Side-chain replacements in a minibinder against a bacterial lipocalin

The target is a bacterial lipocalin family protein, or possibly one domain of it. The site is a set of strands and loops where methionines and other hydrophobic side chains lie among polar groups, and the binder is a helical miniprotein of 85 residues. None of these binders has been made or assayed, so every structure and binding effect is a prediction.

Target sequence: MKKLLSVLFALFLIACTNPDISGTWTQPVPNMPTMTQGFILNPDGTAKSVNMATLQYETWTLNGNELTMTGRSIGNGQTIEFSETYILEKLSPDTLVLRNGDMELTYTRQ

Starting binder: SVEETIKKIVEAVDDPEKIEEIMKEFMKEYPKKAKERLAQILQLYKDALAAGVSKKEALEELVALLMDFPQDPVYFKIIKEAAAQ

The two are predicted to dock like this:
């Protein structure tokens, strides 16, 4: 009984992992409803930018409510590698809200 | 804010002089290094128009760069370092 309960508990932990954040997340451009930008979070931990001019995302990890994204910022003749951690404020089937300091970013699943 | 600025310049799509005025007012909100980047972004818009890019296409590129600007860790780092001095 205790071993079966331990296995059931472990199975619940696996099934109760973080909500599925993988997918394509975009935000609208104000007053330009046909223009969006954002990123793709792949299940294998890779990431890809969607219509972003300078930010080239490469990887992501989620640890609790901390989303860490890595990549390169390309512009002005420079390439700068970054690793930035966002606070995951909301994740629902259709909405993702990230915070970085005072900045809040809201995305919709495509 | 970036969102308010984008709304204003999209409404002014046919008026490049108004867009430049809006962008220059927006740049006042930022410290020197971030302001320099915004000035480069504005210059790219003006250069595109001078090269014959349509007003709509030039504005779309300007908006894409503005959407990236507040999300770019490079500029957050510069702003953060300036505040710590």
């Amino acid at each position: 009984m205790k071993k079966l309960l331990s296995v059931l508990f472990a199975l619940f932990l696996i099934a109760c992992t973080n909500p599925d954040i993988s997918g394509t997340w975009t935000q609208p451009v104000p007053n330009m409803p046909t223009m969006t930008q954002g990123f793709i979070l792949n299940p294998d931990g890779t990431a890809k930018s969607v219509n972003m001019a300078t930010l080239q995302y490469e990887t992501w990890t989620l640890n609790g409510n901390e989303l860490t994204m890595t990549g390169r910022s390309i512009g002005n003749g420079q390439t700068i590698e970054f690793s930035e951690t966002y606070i995951l404020e909301k994740l629902s089937p259709d909405t993702l809200v990230l915070r970085n300091g005072d900045m809040e970013l809201t995305y919709t699943r495509q | 804010s970036v969102e308010e600025t984008i709304k204003k310049i999209v409404e002014a799509v046919d008026d490049p002089e108004k867009i430049e005025e809006i962008m220059k007012e927006f740049m006042k909100e930022y410290p020197k290094k971030a302001k320099e980047r915004l000035a480069q972004i504005l210059q790219l818009y003006k250069d595109a128009l001078a090269a014959g890019v349509s007003k709509k296409e030039a504005l779309e590129e300007l908006v894409a760069l503005l959407m990236d600007f507040p999300q770019d860790p490079v500029y957050f780092k510069i702003i953060k370092e300036a505040a710590a001095q």

At the start, the binder's helix 1 rests on the target loop from Pro30 to Met32. Helix 4 runs from that loop across target Gln37 and Thr54, helix 5 covers strand residues including Ile80, Phe82 and Met103, and helix 3 reaches target Asn76. Each design is made from the running best, initially this binder, and compared with it.

Design 1. With R37N and M67Q, the binder is predicted to hold the target less firmly. Binder Arg37, in helix 3, only grazes target Thr54 and Asn76, while Met67, in helix 4, lies against target Gln27, Val29, Pro30 and Gln37. The variant can't be placed reliably. A polar amide may suit the valine and proline less well than methionine does, but either replacement could be responsible.

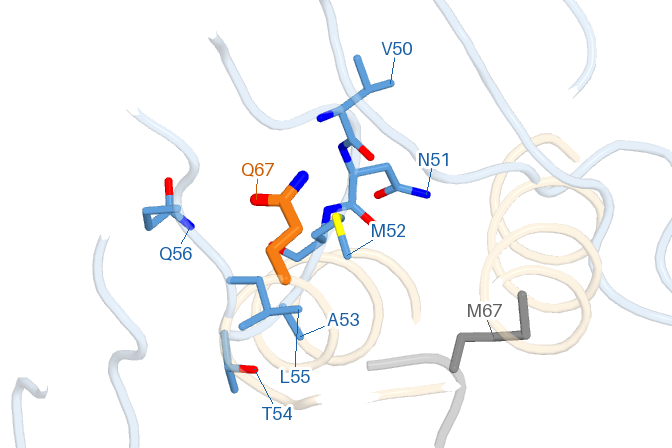
M67Q overlaid on the earlier pose near target Asn51 to Leu55, with the old side chain gray, the new one orange and target residues blue. Only one of the repeated predictions is pictured each time, with dashes for its possible hydrogen bonds; the text follows the consensus of the predictions, so the two can differ.

Design 2. Following R37Y and F76R, the binder is expected to bind about as tightly as the running best, which stays in place. Binder Phe76, in helix 5, originally leans on target Met103. The pair trades a charge for a ring at one position and does the reverse at the other. Without a dependable pose, we can't tell whether both are harmless or their effects cancel.

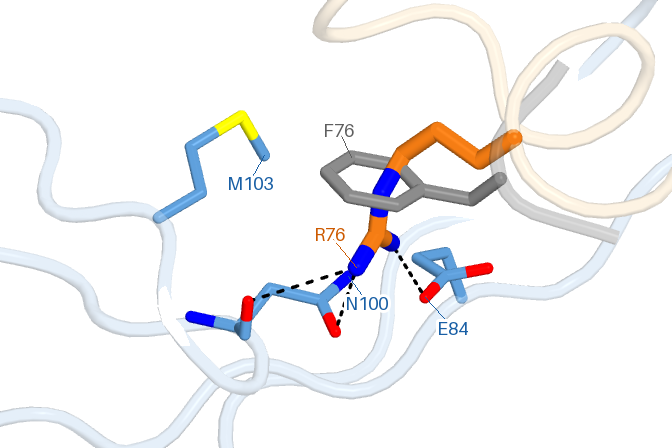
F76R beside target Glu84, Asn100 and Met103.

Design 3. For the R37H variant, we'd expect binding to be weaker than the running best's. Binder Arg37 makes only glancing contact with target Thr54 and Asn76, and the variant's position is uncertain, so the contacts explain little. Histidine is shorter and mostly uncharged, which makes lost reach or charge a possible cause.

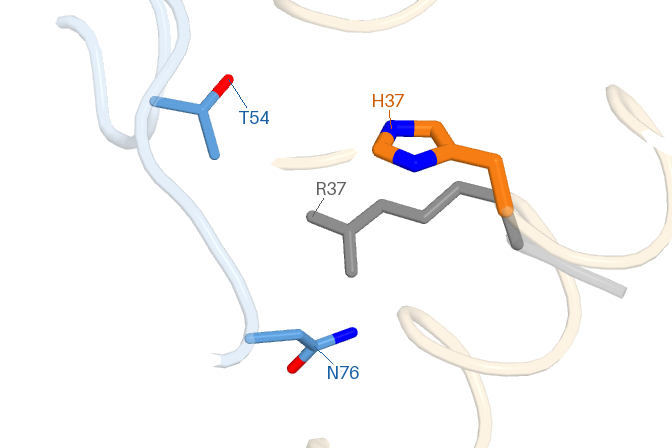
R37H with target Thr54 and Asn76.

Design 4. With V74T, the binder's predicted hold on the target is less firm. Binder Val74, in helix 5, sits against target Ile80 on a strand. Threonine is nearly the same shape but has a hydroxyl in place of a methyl. No clear pose emerges, though a polar group would plausibly be a poor partner for isoleucine.

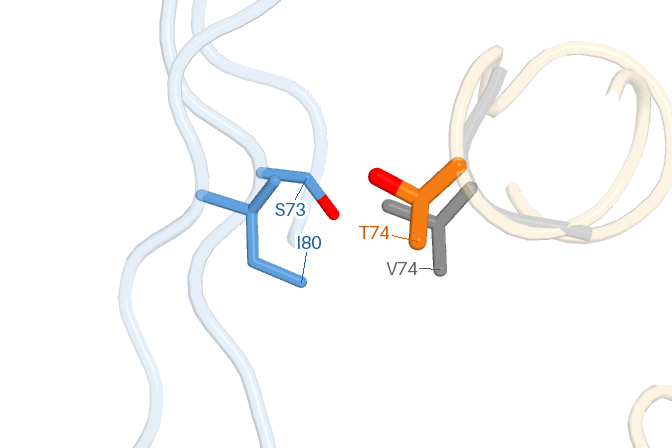
V74T next to target Ser73 and Ile80.

Design 5. Following E3W, the binder is predicted to bind less tightly. Binder Glu3, near the beginning of helix 1, rests against target Pro30. Tryptophan can stack on proline, but there is no trustworthy pose to show that here. Its bulk or the loss of the charge might account for the result.

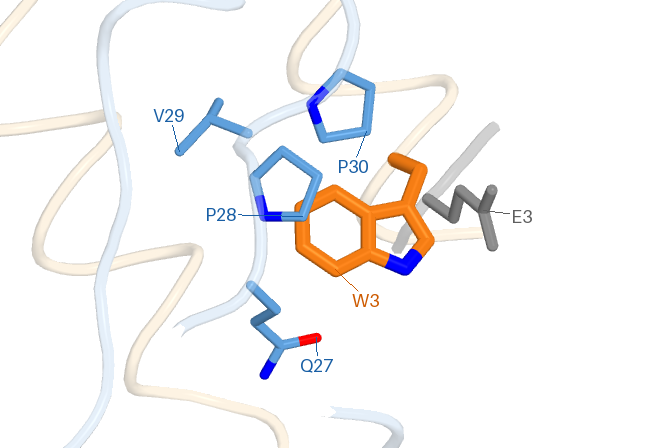
E3W alongside target Gln27 to Pro30.

Design 6. For the Q40E variant, we'd expect binding to be far stronger than the running best's, and the replacement is carried forward. In helix 3, binder Gln40 hydrogen-bonds to target Asn76, and Glu40 bonds to that residue's backbone. A carboxylate is a good acceptor for a backbone NH and may anchor this loop better. Elsewhere, binder Tyr75 gains a hydrogen bond to target Asn76, the backbone of binder Ala64 bonds to target Gln37, and binder Phe76 meets target Glu84. Binder Lys7 loses its backbone bond to target Asn31, and binder Leu65 and Asp68 stop packing against target Ala53.

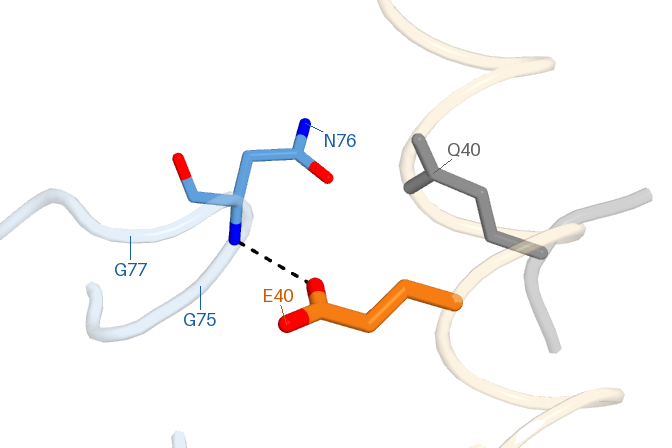
Q40E with target Gly75, Asn76 and Gly77.

Design 7. With F76V, the modelled binder holds the target far less firmly. In the running best, binder Phe76 spans target Glu84, Asn100 and Met103, whereas valine keeps no lasting contact, probably because it is too short. Binder Lys77 also loses a salt bridge to target Glu84. A hydrogen bond gained between binder Gln71 and target Gln37 evidently doesn't compensate.

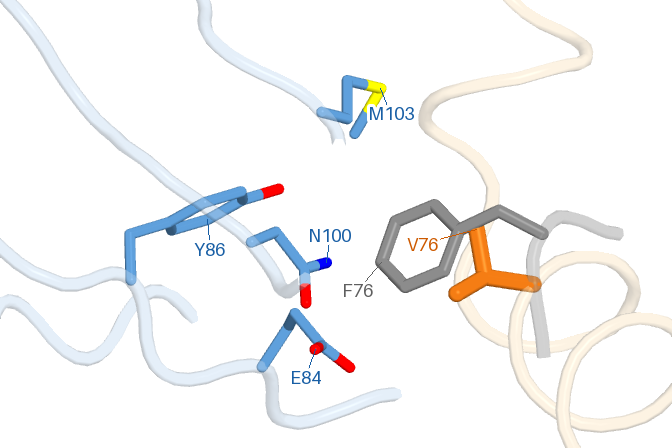
F76V among target Glu84, Tyr86, Asn100 and Met103.

Design 8. Following E60I, the binder is expected to bind much less tightly. Binder Glu60, in helix 4, lies against target Met32 and Met35. Those neighbours are hydrophobic, yet isoleucine leaves the complex without a convincing arrangement. Glutamate may work by offering its methylenes to the methionines while its charged tip stays in water, which a branched hydrocarbon can't imitate.

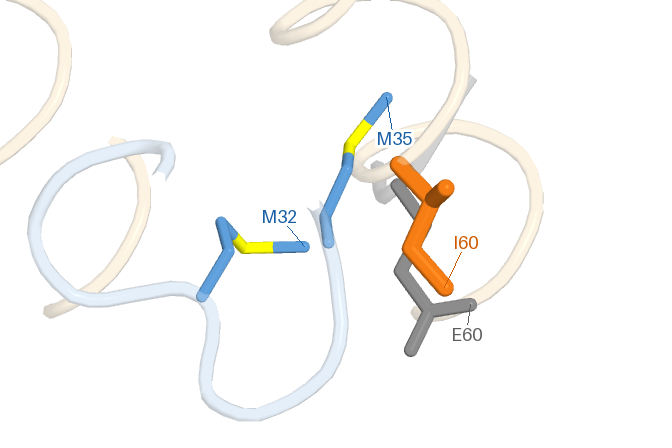
E60I beside target Met32 and Met35.

Design 9. For the D72Q variant, we'd expect much weaker binding than the running best's. Binder Asp72, in the loop between helices 4 and 5, touches target Leu55 and hydrogen-bonds to target Ser73. The new contacts are uncertain. Glutamine is longer and neutral, so it may miss the serine or support the turn less well.

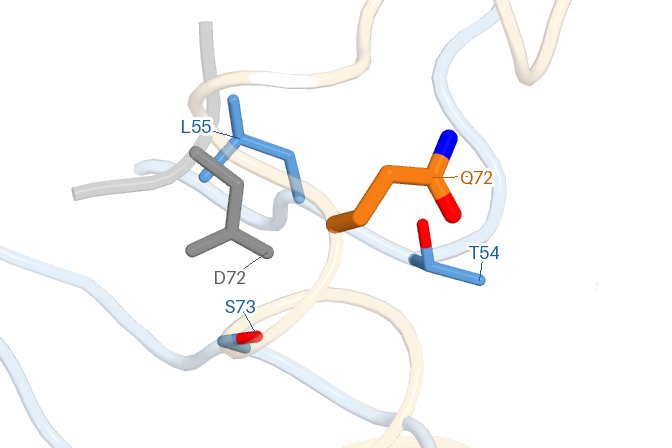
D72Q overlaid on the earlier pose, with target Thr54, Leu55 and Ser73.

Design 10. With D68M, the binder is computed to hold the target far less firmly. Binder Asp68, in helix 4, hydrogen-bonds to target Gln37 and Thr54 and to the backbone of Ala53 and Thr54, while resting on Met52. The variant has no reliable pose. Methionine can't reproduce that network and would presumably leave the target's polar groups without partners.

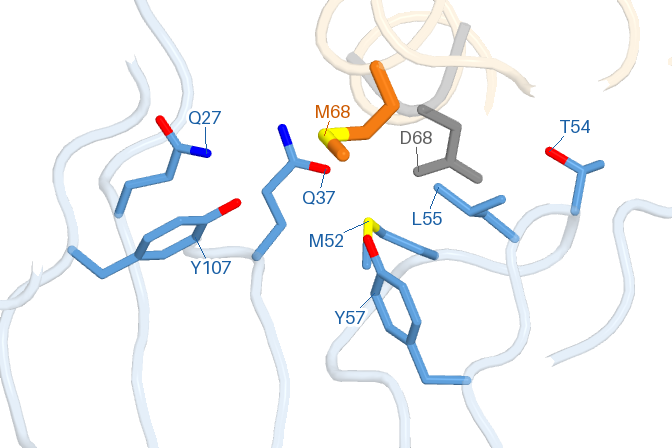
D68M among target Gln37, Met52, Thr54 and Leu55.

Design 11. Following Q71L, predicted binding is much less tight. Binder Gln71, at the end of helix 4, contacts target Leu105 and hydrogen-bonds to target Tyr107. Leucine could offer hydrophobic contact but has nothing for the tyrosine hydroxyl. That suggests the amide matters, although the new complex is too uncertain to confirm it.

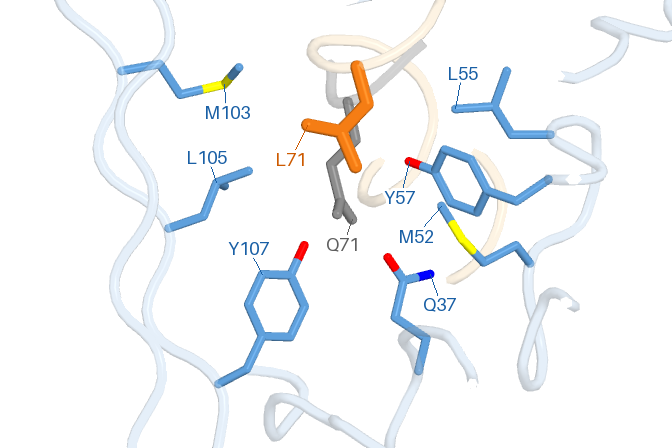
Q71L near target Gln37, Met52, Leu105 and Tyr107.

Design 12. For R37H, now on the Glu40 background, we'd expect binding to be far weaker than the running best's. Binder Arg37 here packs against target Asn76, which histidine only brushes. Binder Glu40 picks up packing with that asparagine, but binder Tyr75 loses its hydrogen bond to it. Histidine fares poorly on both backgrounds, perhaps because it lacks the reach to support this loop.

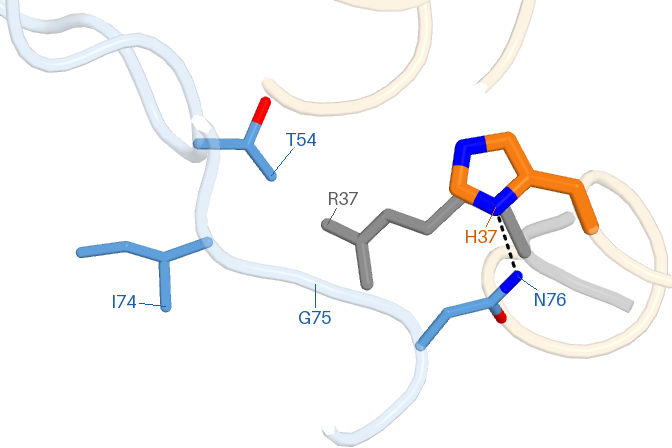
R37H with target Thr54, Ile74, Gly75 and Asn76.

Design 13. With E60L, the binder is predicted to hold the target much less firmly. It is unclear what succeeds binder Glu60's contacts with target Met32 and Met35, since the variant can't be positioned with confidence. Leucine is comfortable in helices, so isoleucine's beta branching is unlikely to be the whole story in design 8. Loss of the carboxylate fits both results.

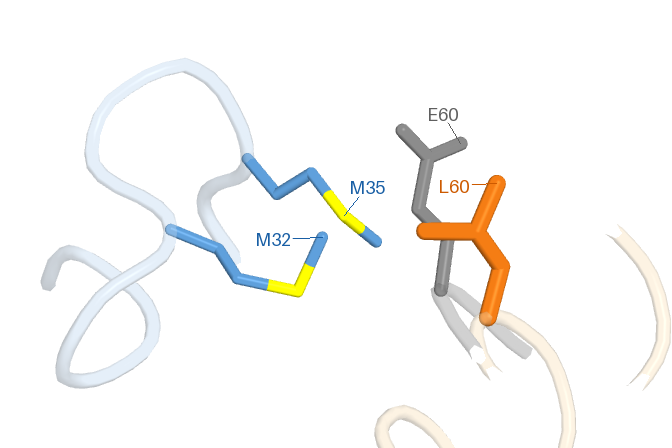
E60L next to target Met32 and Met35.

Design 14. Following E40N, the binder is expected to bind far less tightly. Binder Asn40 still touches target Asn76 but lacks Glu40's hydrogen bond to its backbone. Binder Arg37 gains a bond to that asparagine as Tyr75 loses its own, and binder Glu60 comes away from target Met35. Both glutamine and asparagine trail glutamate, which points to the charge, possibly helped by length.

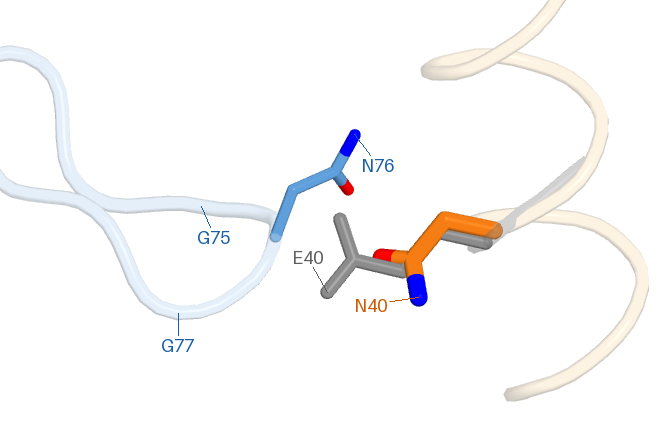
E40N beside target Gly75, Asn76 and Gly77.

Design 15. For the variant with E36R and D72G, we'd expect far weaker binding than the running best's. Binder Glu36, in helix 3, just skims target Asn76, and arginine reverses its charge. Glycine removes the side chain with which binder Asp72 engages target Leu55 and Ser73. No firm pose is available. Losing Asp72 would fit design 9, but E36R may contribute too.

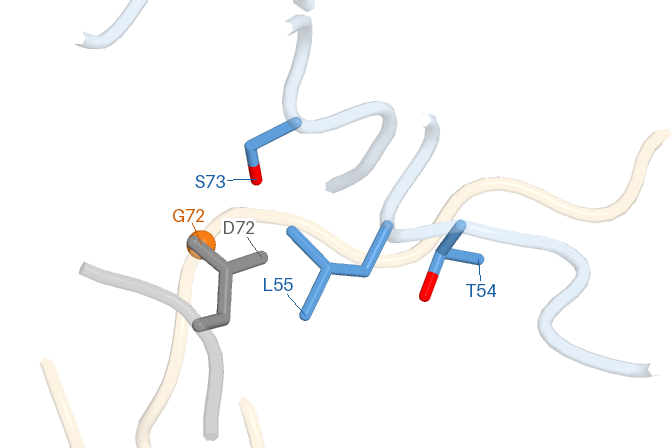
D72G overlaid on the earlier pose near target Thr54, Leu55 and Ser73.

Design 16. With A64M and F76R, the binder is predicted to hold the target more firmly, and both replacements are carried forward. In helix 4, binder Ala64 offers only a backbone bond to target Gln37, whereas Met64 reaches target Val29, Met35 and Asn51, plausibly filling spare room. Binder Arg76 keeps the phenylalanine's contact with target Met103, hydrogen-bonds to the side chain and backbone of Asn100, and forms a salt bridge with Asp102. Binder Arg37 takes over from Asp68 in bonding to target Thr54, binder Gln71 bonds to target Gln37, and binder Lys77 loses its salt bridge to target Glu84. Neither replacement is tried alone, so the credit belongs to the pair.

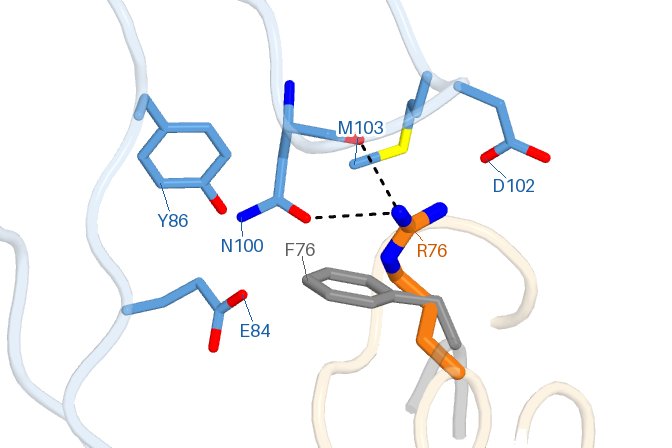
F76R among target Glu84, Asn100, Asp102 and Met103.

Design 17. Following P70K, the binder is expected to bind more tightly, and it becomes the running best. Proline and lysine at binder position 70 both scarcely reach target Met103, so direct contact doesn't explain the gain. Removing a proline may let helix 4 settle better. Along that helix, Met64 gains packing and a backbone bond with target Gln37, and Asp68 recovers its bond to target Thr54. Binder Lys7, Glu60 and Met67 lose touch with target Asn31, Met35 and Gln27, respectively.

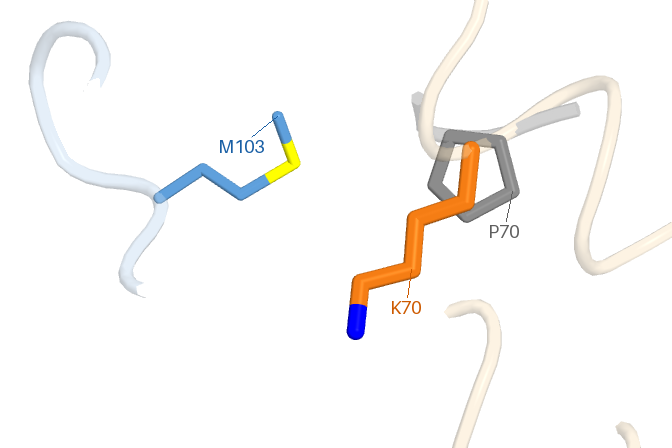
P70K with target Met103.

Design 18. For the variant with V63Y and P73R, we'd expect binding to be much weaker than the running best's. In helix 4, binder Val63 touches target Met32, while Tyr63 spreads over Val29 to Met32 and bonds to the Pro30 backbone. In helix 5, binder Pro73 sits against target Leu55, Phe82 and Glu84. Arg73 gives up the hydrophobic partners for a salt bridge to Glu84 and a bond to the Ser83 backbone. Binder Leu59, Glu60 and Arg76 also gain contacts, but Val10, Met67 and Gln71 part from target Asn31, Pro30 and Met52, respectively. Either larger side chain might disturb the fit enough to outweigh the new contacts.

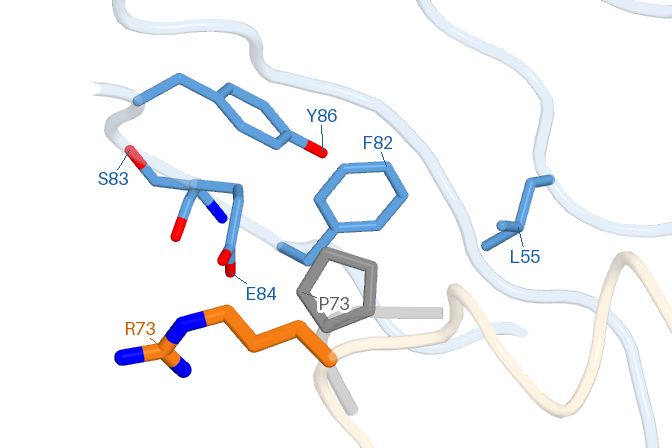
P73R near target Leu55, Phe82, Ser83 and Glu84.

The best overall is design 17, which carries Q40E, A64M, P70K and F76R. Its interface is modelled with confidence, and it is predicted to bind far better than the start.

Final binder: SVEETIKKIVEAVDDPEKIEEIMKEFMKEYPKKAKERLAEILQLYKDALAAGVSKKEALEELVMLLMDFKQDPVYRKIIKEAAAQ

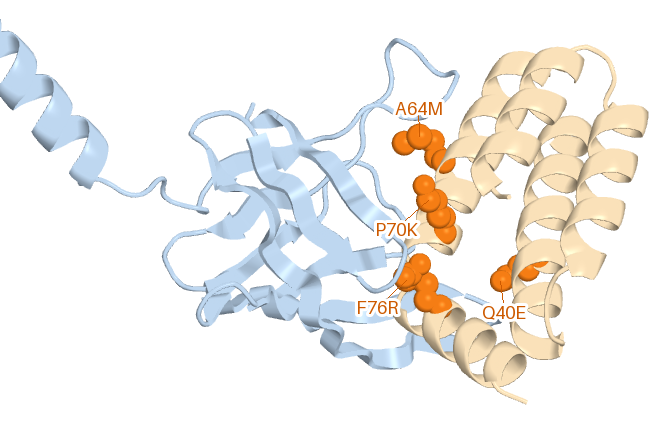
The whole final complex, with the target pale blue, the binder pale orange and side chains that differ from the start as orange spheres.

The predictions favor a binder with well-matched polar groups at the centre of the interface. These are Asp68 for target Gln37, Ala53 and Thr54, Asp72 for target Ser73, and the amide of Gln71, which in the final model bonds to target Gln27 and Gln37. On helix 3, they favor Glu40 against the backbone of target Asn76, the clearest gain from a single replacement, with a long arginine at binder position 37.

Around that centre they favor compact hydrophobic residues, with binder Val63 on target Met32, Pro73 on target Leu55 and Phe82, and Val74 on target Ile80, although only Val74 is varied alone. Binder position 76 appears to need enough length to reach target Met103, and arginine there does well together with Met64 against target Val29 and Met35. Glutamate is preferred at binder position 60, and lysine over proline at 70.

The predictions argue against hydrophobic replacements for binder Glu3, Glu60, Asp68 or Gln71, even where their neighbours look greasy. They also disfavor histidine at 37, a neutral amide at 40 or 72, threonine at 74, valine at 76, and enlarging positions 63 and 73 together.